# Engineering an antibody Fv against hydantoin racemase

The target was hydantoin racemase from Hyphomicrobiales.

Target sequence: MSSLLLLPALLRQSAPQAKIAVLTYDSAHCGEDLLGIDDPGQRARIVIGGIEGGKFWHDELKRPAPPTDVAAIQADVAACVARLRSAHPDIATILFECAAFPAVAPAIRRVVKLPVYDITDLCRMTMASIA

Starting Fv, numbered sequentially along each chain: VH: DVQLQESGPSLVKPSQTLSLTCSVTGDSITRRERSWIRKFPGNRLEYMGYVDANGETYYNPSLKSRISITRDTSKNQYYLDLNSVTTEDTATYYCANGFGDYWGQGTLVTVSA VL: DIVLTQSPATLSVTPGNSVSLSCRASQSIYYFLHWYQQKSHESPRLLIKYADDRESGIPSRFSGSGSGTDFTLSINSVETEDFGMYFCQQTFDLPLTFGGGTKLEIK

Here is the predicted structure of the unmutated complex.
Amino acid sequence: MSSLLLLPALLRQSAPQAKIAVLTYDSAHCGEDLLGIDDPGQRARIVIGGIEGGKFWHDELKRPAPPTDVAAIQADVAACVARLRSAHPDIATILFECAAFPAVAPAIRRVVKLPVYDITDLCRMTMASIA
Amino acid sequence: DVQLQESGPSLVKPSQTLSLTCSVTGDSITRRERSWIRKFPGNRLEYMGYVDANGETYYNPSLKSRISITRDTSKNQYYLDLNSVTTEDTATYYCANGFGDYWGQGTLVTVSA
Amino acid sequence: DIVLTQSPATLSVTPGNSVSLSCRASQSIYYFLHWYQQKSHESPRLLIKYADDRESGIPSRFSGSGSGTDFTLSINSVETEDFGMYFCQQTFDLPLTFGGGTKLEIK
Repeated sequence: MSSLLLLPALLRQSAPQAKIAVLTYDSAHCGEDLLGIDDPGQRARIVIGGIEGGKFWHDELKRPAPPTDVAAIQADVAACVARLRSAHPDIATILFECAAFPAVAPAIRRVVKLPVYDITDLCRMTMASIA
Repeated sequence: DVQLQESGPSLVKPSQTLSLTCSVTGDSITRRERSWIRKFPGNRLEYMGYVDANGETYYNPSLKSRISITRDTSKNQYYLDLNSVTTEDTATYYCANGFGDYWGQGTLVTVSA
Repeated sequence: DIVLTQSPATLSVTPGNSVSLSCRASQSIYYFLHWYQQKSHESPRLLIKYADDRESGIPSRFSGSGSGTDFTLSINSVETEDFGMYFCQQTFDLPLTFGGGTKLEIK
């Protein structure tokens, strides 16, 4: 189950000119394989950013991998969001694709003042449908 | 090994367009941000802009109406066009991997009549 | 724009002595601060990335420290090959910016 399954809903609930930022670990590997979005107009509303080159990105390439550093994740994601918003001021929503990013979602929401979605939002919706 | 090499004219007249090419070997130009940076006489560095992995561009607001960065993925090259140059654009121009991980050799461009 | 202020502008040192170079940011940039060396007639060379992470192949006499707004590059036992310009760069937010540089010269 991928948080990218949220994209169609996010595109429909946003204004037609508003952009959705998809944040991933490595943007070179998250290009045109966006789930179910074949329409060029909808694809033009999606901006992909990655944390490649950051400290957490480098740490995950090490063998053995060091313990997860949540502060490094937060810093890498914060920098990625800052740069994306400076380049694309019409971003209205952030979607975390990487499974490590939900750990920092509350901190990022406080800084950017934008909706931030991740896989946990899809999981909550699914859990709400069963008893 | 990734290598970057700038090429283009070393002398440009005022009001013309400065056009440079960065040739990249050892990696695809779609892997990372590909940057242009310049160094003025007096050792001041200015970040000019980039083209990212998805072909999106960013330009420093100080240059916004004069700068264009493009790429040709089939040639593994990316380009700088700087319009309406003045003598104040005399600088050494570098292409760079990412935001400065690795720099080309640099090319001095002089703007004079 | 995030302004990076380097000090001192020029630093004269006798080889064998140690020095520290300062870079201050106008706002927090976390650890998104990088140090470069540029010798005469050469391209800039990345020394330290992300405040304290020494690049592969850089001698251990170079070290970086700091976070937020205050950053330091330290060079223990300066060697003659270390003379030249040193620049800091922030990559936290656009536009990316550089400091004005510190010239390290022989005393």

All structures and binding effects described here were computed, and none was measured.

## Heavy-chain CDR-H2 and CDR-H1

The first candidate carried heavy-chain A53P in CDR-H2, where Ala53 grazed target Ser27. Predicted binding was essentially unchanged, so the starting Fv remained the working design. Proline rested against target Ala28, a small nonpolar contact that apparently added little.

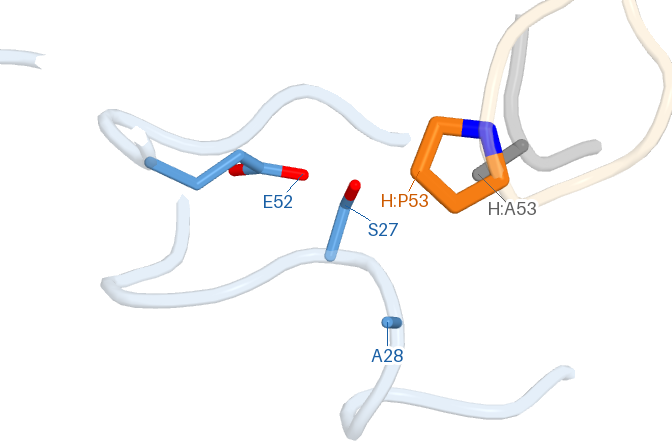
Heavy-chain A53P, with the old side chain in gray, the new one in orange, and target Ser27, Ala28 and Glu52 in blue. Dashes in these pictures mark polar contacts in a single prediction; the discussion ignores those that don't recur across predictions.

Heavy-chain I29V shortened a CDR-H1 residue that had no persistent contact with the target. The mutation was predicted to be neutral and was not kept. Valine made no lasting contact either, which probably explained the indifference.

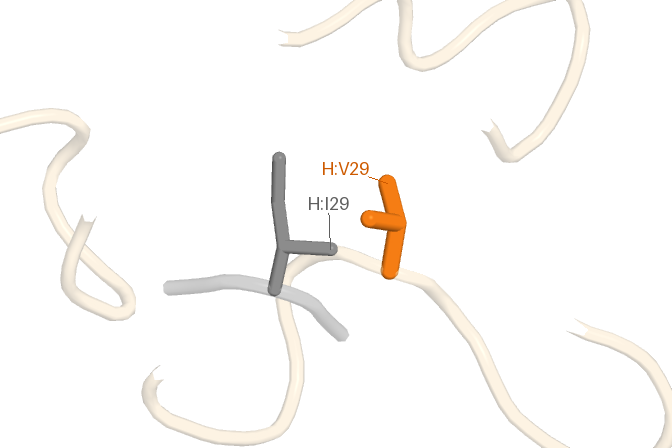
Heavy-chain I29V, with no target residue near enough to draw.

## CDR-L1, CDR-L3 and the heavy-chain loops

Light-chain Y30L replaced a CDR-L1 tyrosine that lay against Ala75 in a target helix. This candidate was a better predicted binder and became the working design. Leucine kept the Ala75 contact, while light-chain Tyr31 lost its hydrogen bonds to target Asp76 and the Ala72 backbone. A smaller aliphatic group may have suited the alanine, but the contacts did not explain the gain.

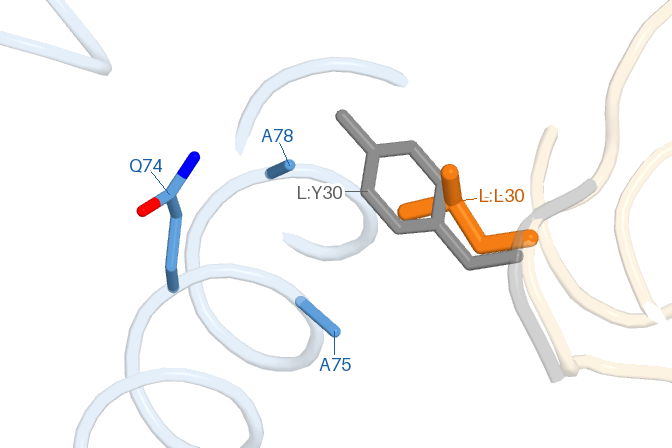
Light-chain Y30L beside target Gln74, Ala75 and Ala78.

Heavy-chain A53S/D101M altered two loops. Ala53 now rested on target Ala28, whereas Asp101 in CDR-H3 had no stable target partner. The pair was predicted to boost binding and was carried forward. Ser53 retained the Ala28 contact and hydrogen-bonded to target Ser27, and Met101 brushed target Gly53 and His58. In the light chain, Tyr31 recovered its hydrogen bonds and Phe32 reached target Asp76, although Tyr50 lost some contact with target Gly53 and Gly54. Either the added hydroxyl or the removed negative charge could have helped, and their effects could not be separated.

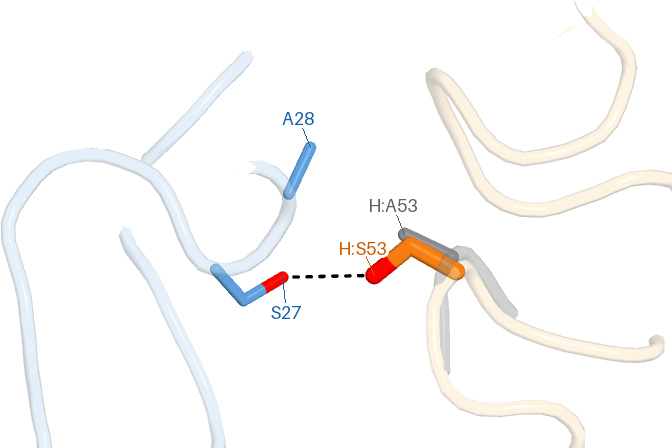
Heavy-chain A53S beside target Ser27 and Ala28.

The next candidate combined heavy-chain Y58K with light-chain Y31F. Tyr58 had covered target Ala87, while Tyr31 had lain against target Lys55 and Ala75 and bonded to Asp76 and the Ala72 backbone. The combination was predicted to be severely damaging and was discarded. No reliable model of the complex emerged. Phenylalanine lacks the hydroxyl for hydrogen bonding, and lysine replaces a flat ring with a flexible, charged chain, so either mutation might have been responsible.

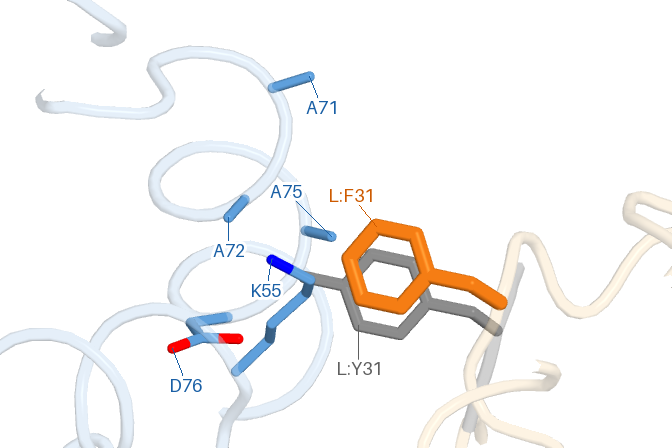
Light-chain Y31F with target Lys55, Ala71, Ala72, Ala75 and Asp76.

In CDR-L3, light-chain L94W enlarged a residue that leaned on target Arg83. The result was a far poorer predicted binder, and leucine stayed. Tryptophan still met Arg83, but heavy-chain contacts rearranged: Arg32 moved from target Glu52 to Trp57, and Ser53 lost its hydrogen bond to target Ser27 as Asn54 gained one to that residue's backbone. The bulky indole may have disturbed how the Fv sat on the target.

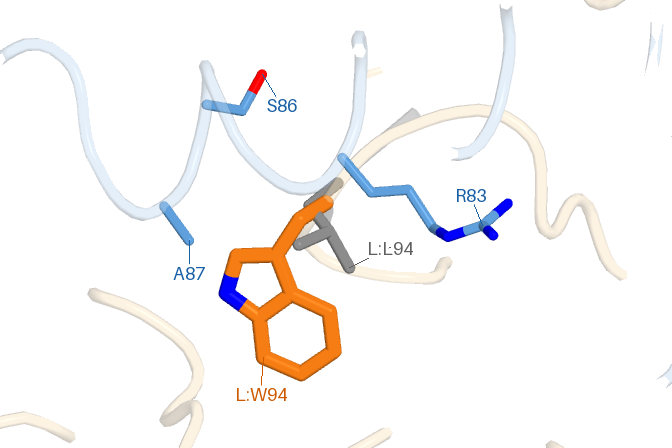
Light-chain L94W near target Arg83, Ser86 and Ala87.

## CDR-H2 and the light chain's helix-facing residues

Heavy-chain N54Y changed an asparagine that only skimmed target Ser27, Cys30, Gly31 and Ile48. It was predicted to be tolerated without benefit and was not adopted. Tyrosine hydrogen-bonded to the target backbone at Ser27 and Cys30 and pressed against Ser27, Glu32 and Ile48. However, heavy-chain Ser53 lost its hold on target Ser27 and Ala28, so the gains and losses plausibly cancelled.

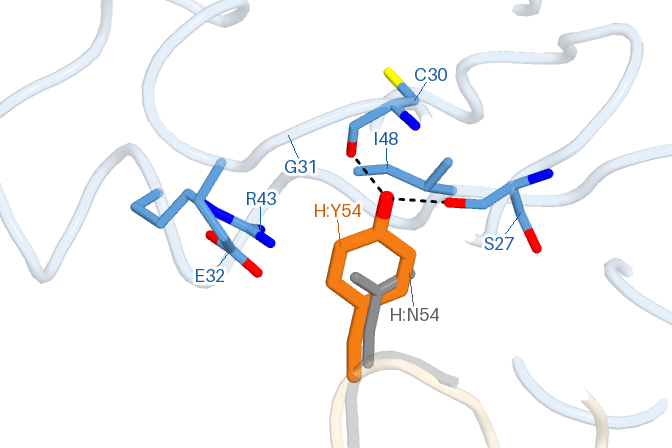
Heavy-chain N54Y among target Ser27, Cys30, Gly31, Glu32, Arg43 and Ile48.

Heavy-chain E56Q replaced a glutamate lying near the similarly charged target Glu32. Predicted to be advantageous, the mutation joined the working design. Glutamine settled against Val47 and Ile48 in a target strand and hydrogen-bonded to the Ile48 backbone. The neutral amide probably relieved repulsion while supplying a hydrogen-bond donor that a carboxylate lacks.

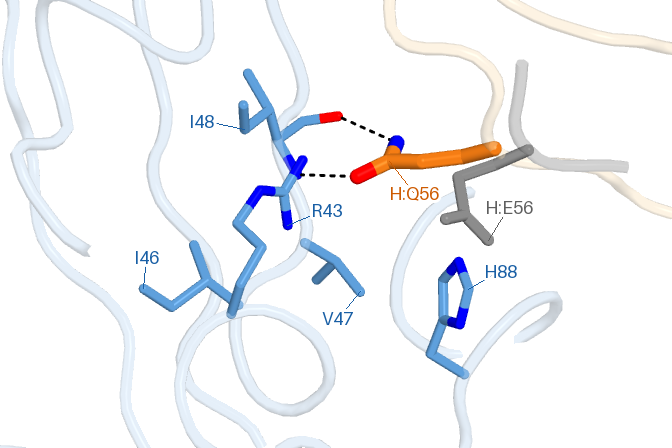
Heavy-chain E56Q with target Arg43, Ile46, Val47, Ile48 and His88.

Light-chain F92Y added a hydroxyl to a CDR-L3 ring that covered target Ala79 and Ala82. Predicted binding held steady, and phenylalanine was retained. Tyrosine covered the same alanines, suggesting that the ring did the work on this nonpolar helix face.

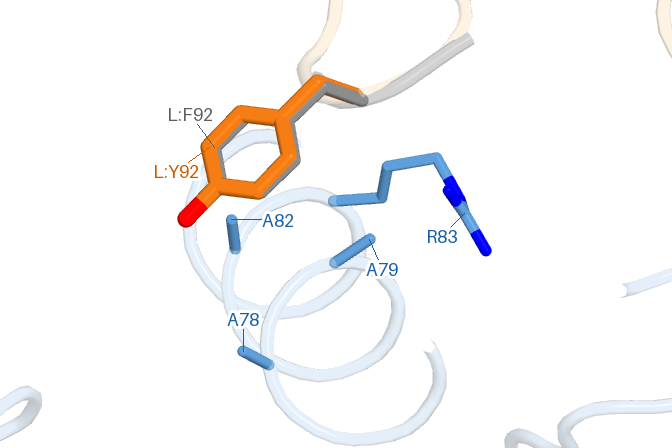
Light-chain F92Y against target Ala78, Ala79, Ala82 and Arg83.

Heavy-chain Y58H exchanged the ring resting on target Ala87 for a smaller, more polar one. It was predicted to diminish binding sharply and was rejected. Histidine made only glancing contact with target Ala87 and His88, and heavy-chain Gln56 lost its Val47 contact and Ile48 backbone bond on the target strand. Tyrosine therefore seemed both to cover the helix and to support its neighbor.

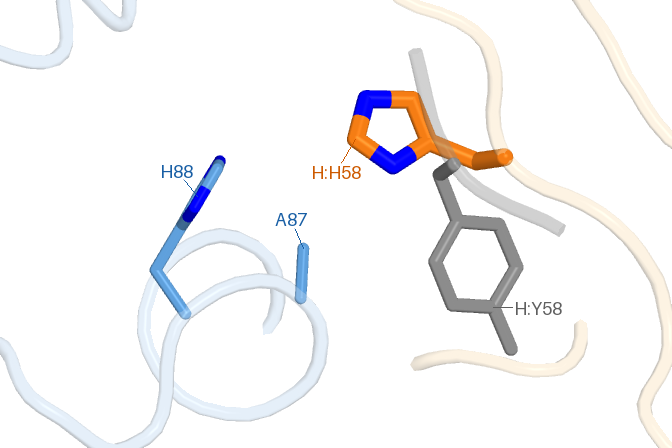
Heavy-chain Y58H beside target Ala87 and His88.

Heavy-chain Y58N substituted a short amide for the same tyrosine over target Ala87. This candidate was a poorer predicted binder, though the loss was smaller than with histidine, and Tyr58 stayed. Asparagine scarcely reached Ala87, and heavy-chain Gln56 lost the same strand contacts. Both replacements apparently lacked tyrosine's reach, but the contacts did not reveal why histidine fared worse.

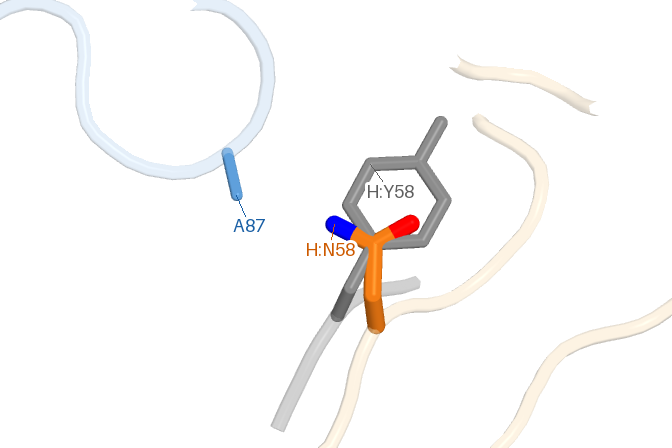
Heavy-chain Y58N beside target Ala87.

Heavy-chain Q56G was paired with light-chain F32V. Gln56 had held target Val47 and Ile48, and Phe32 had spanned target Ala75, Asp76 and Ala79. Predicted binding fell steeply, leaving the working design unchanged. Gly56 merely grazed target Ala87 and His88, Val32 had no lasting contact, and the Fv shifted. Heavy-chain Glu33 and Tyr50 formed polar links to target Arg83, as did heavy-chain Asp52 to target His88, but heavy-chain Ser53 and Tyr58 and light-chain Leu30 lost their packing. Shrinking both side chains probably removed support for the original orientation, though neither could be blamed alone.

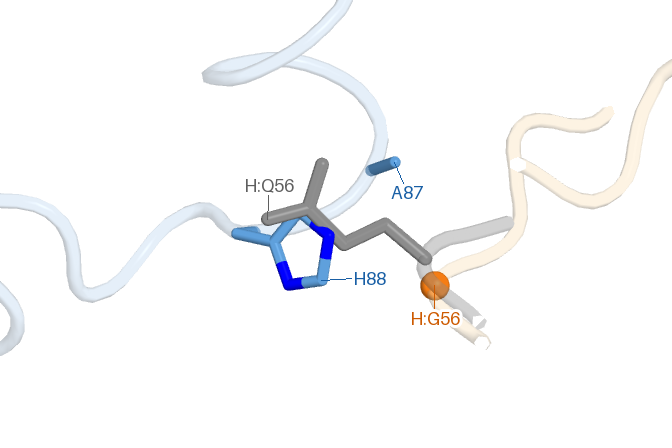
Heavy-chain Q56G near target Ala87 and His88, with the earlier binder superposed on the candidate.

Light-chain L96H altered a CDR-L3 residue at the fringe of target Arg83. It was predicted to make little difference and was set aside. Histidine remained equally peripheral, which may explain the tolerance. Heavy-chain Arg32 gained a salt bridge to target Asp26 and contact with Trp57, without evident benefit.

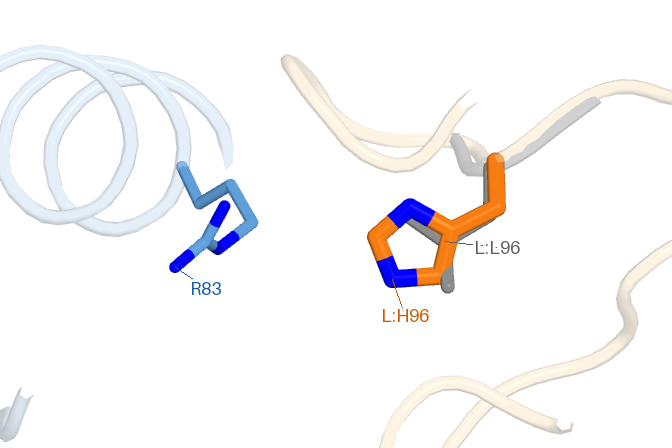
Light-chain L96H beside target Arg83.

## CDR-L2 and the adjoining framework

Light-chain K49F/D53K changed a framework lysine that lay against target His58 and a CDR-L2 aspartate that formed a salt bridge with target Lys62 while sitting near Asp59. The pair was predicted to be highly damaging and was dropped. The Fv could not be placed with confidence, so its new contacts were unknown. Reversing the charge near target Lys55 and Lys62 may have caused repulsion, but the new framework ring could also have contributed.

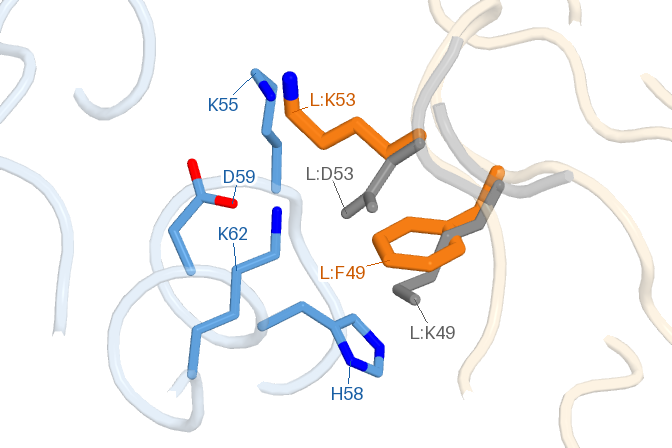
Light-chain K49F/D53K overlaid on the working design's pose, with target Lys55, His58, Asp59 and Lys62.

Light-chain Y50N/D53E lengthened that same aspartate and replaced Tyr50, which had bonded to the target Gly53 backbone and rested on Gly54 and Lys55. These mutations were predicted to boost binding and were both kept. Asn50 preserved the Gly53 bond and Lys55 contact. Glu53 also lay against target Lys55 and remained near Asp59, but no longer bridged to Lys62. Meanwhile, light-chain Asp52 gained a salt bridge to target Lys55. Together, the mutations may have let the acidic loop fit more closely around that lysine.

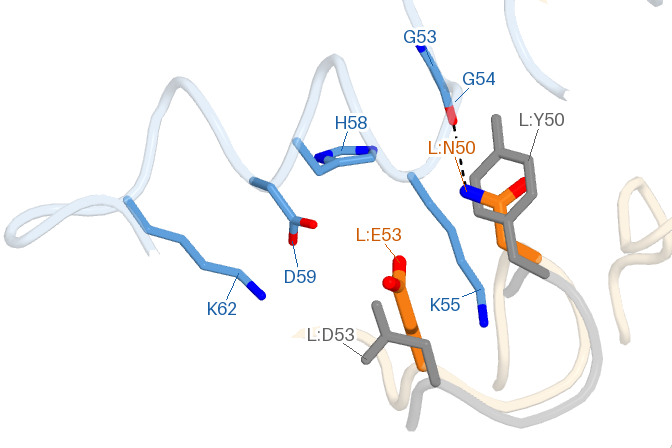
Light-chain Y50N/D53E with target Gly53, Gly54, Lys55, His58, Asp59 and Lys62.

## The whole interface

The best design carried heavy-chain A53S/E56Q/D101M and light-chain Y30L/Y50N/D53E. It was a far better predicted binder than the starting Fv, with a confidently modelled interface.

Final sequence: VH: DVQLQESGPSLVKPSQTLSLTCSVTGDSITRRERSWIRKFPGNRLEYMGYVDSNGQTYYNPSLKSRISITRDTSKNQYYLDLNSVTTEDTATYYCANGFGMYWGQGTLVTVSA VL: DIVLTQSPATLSVTPGNSVSLSCRASQSILYFLHWYQQKSHESPRLLIKNADERESGIPSRFSGSGSGTDFTLSINSVETEDFGMYFCQQTFDLPLTFGGGTKLEIK

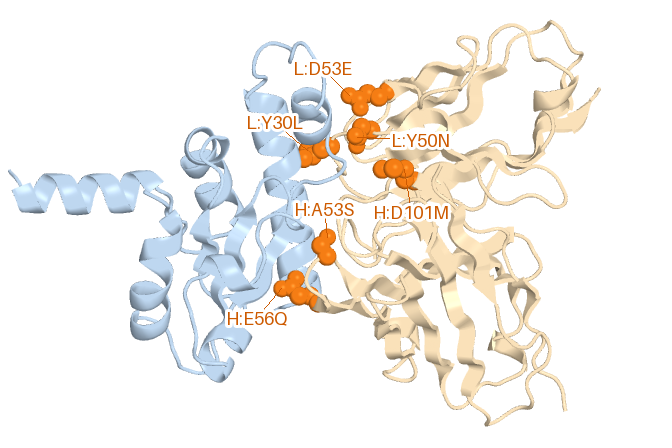
The final complex, with the target in pale blue, the binder in pale orange and the mutated side chains as orange spheres.

Along the target helix from Ala75 to Ala87, the predictions favored aromatic and aliphatic packing from light-chain Leu30, Tyr31, Phe32, Leu94 and either phenylalanine or tyrosine at 92, together with heavy-chain Tyr58 and the unvaried Phe99. At the target strand, they favored neutral, hydrogen-bonding glutamine at heavy-chain 56. Around target Lys55, they preferred light-chain Asn50 with acidic residues at 52 and 53. The evidence for that arrangement, as for heavy-chain Ser53 and Met101 and light-chain Tyr31 and Phe32, came from paired mutations.

The predictions argued against smaller polar residues at heavy-chain 58, a negative charge at heavy-chain 56 and tryptophan's bulk at light-chain 94. Less directly, they discouraged trimming heavy-chain 56 and light-chain 32 together, or combining a ring at light-chain 49 with a positive charge at 53.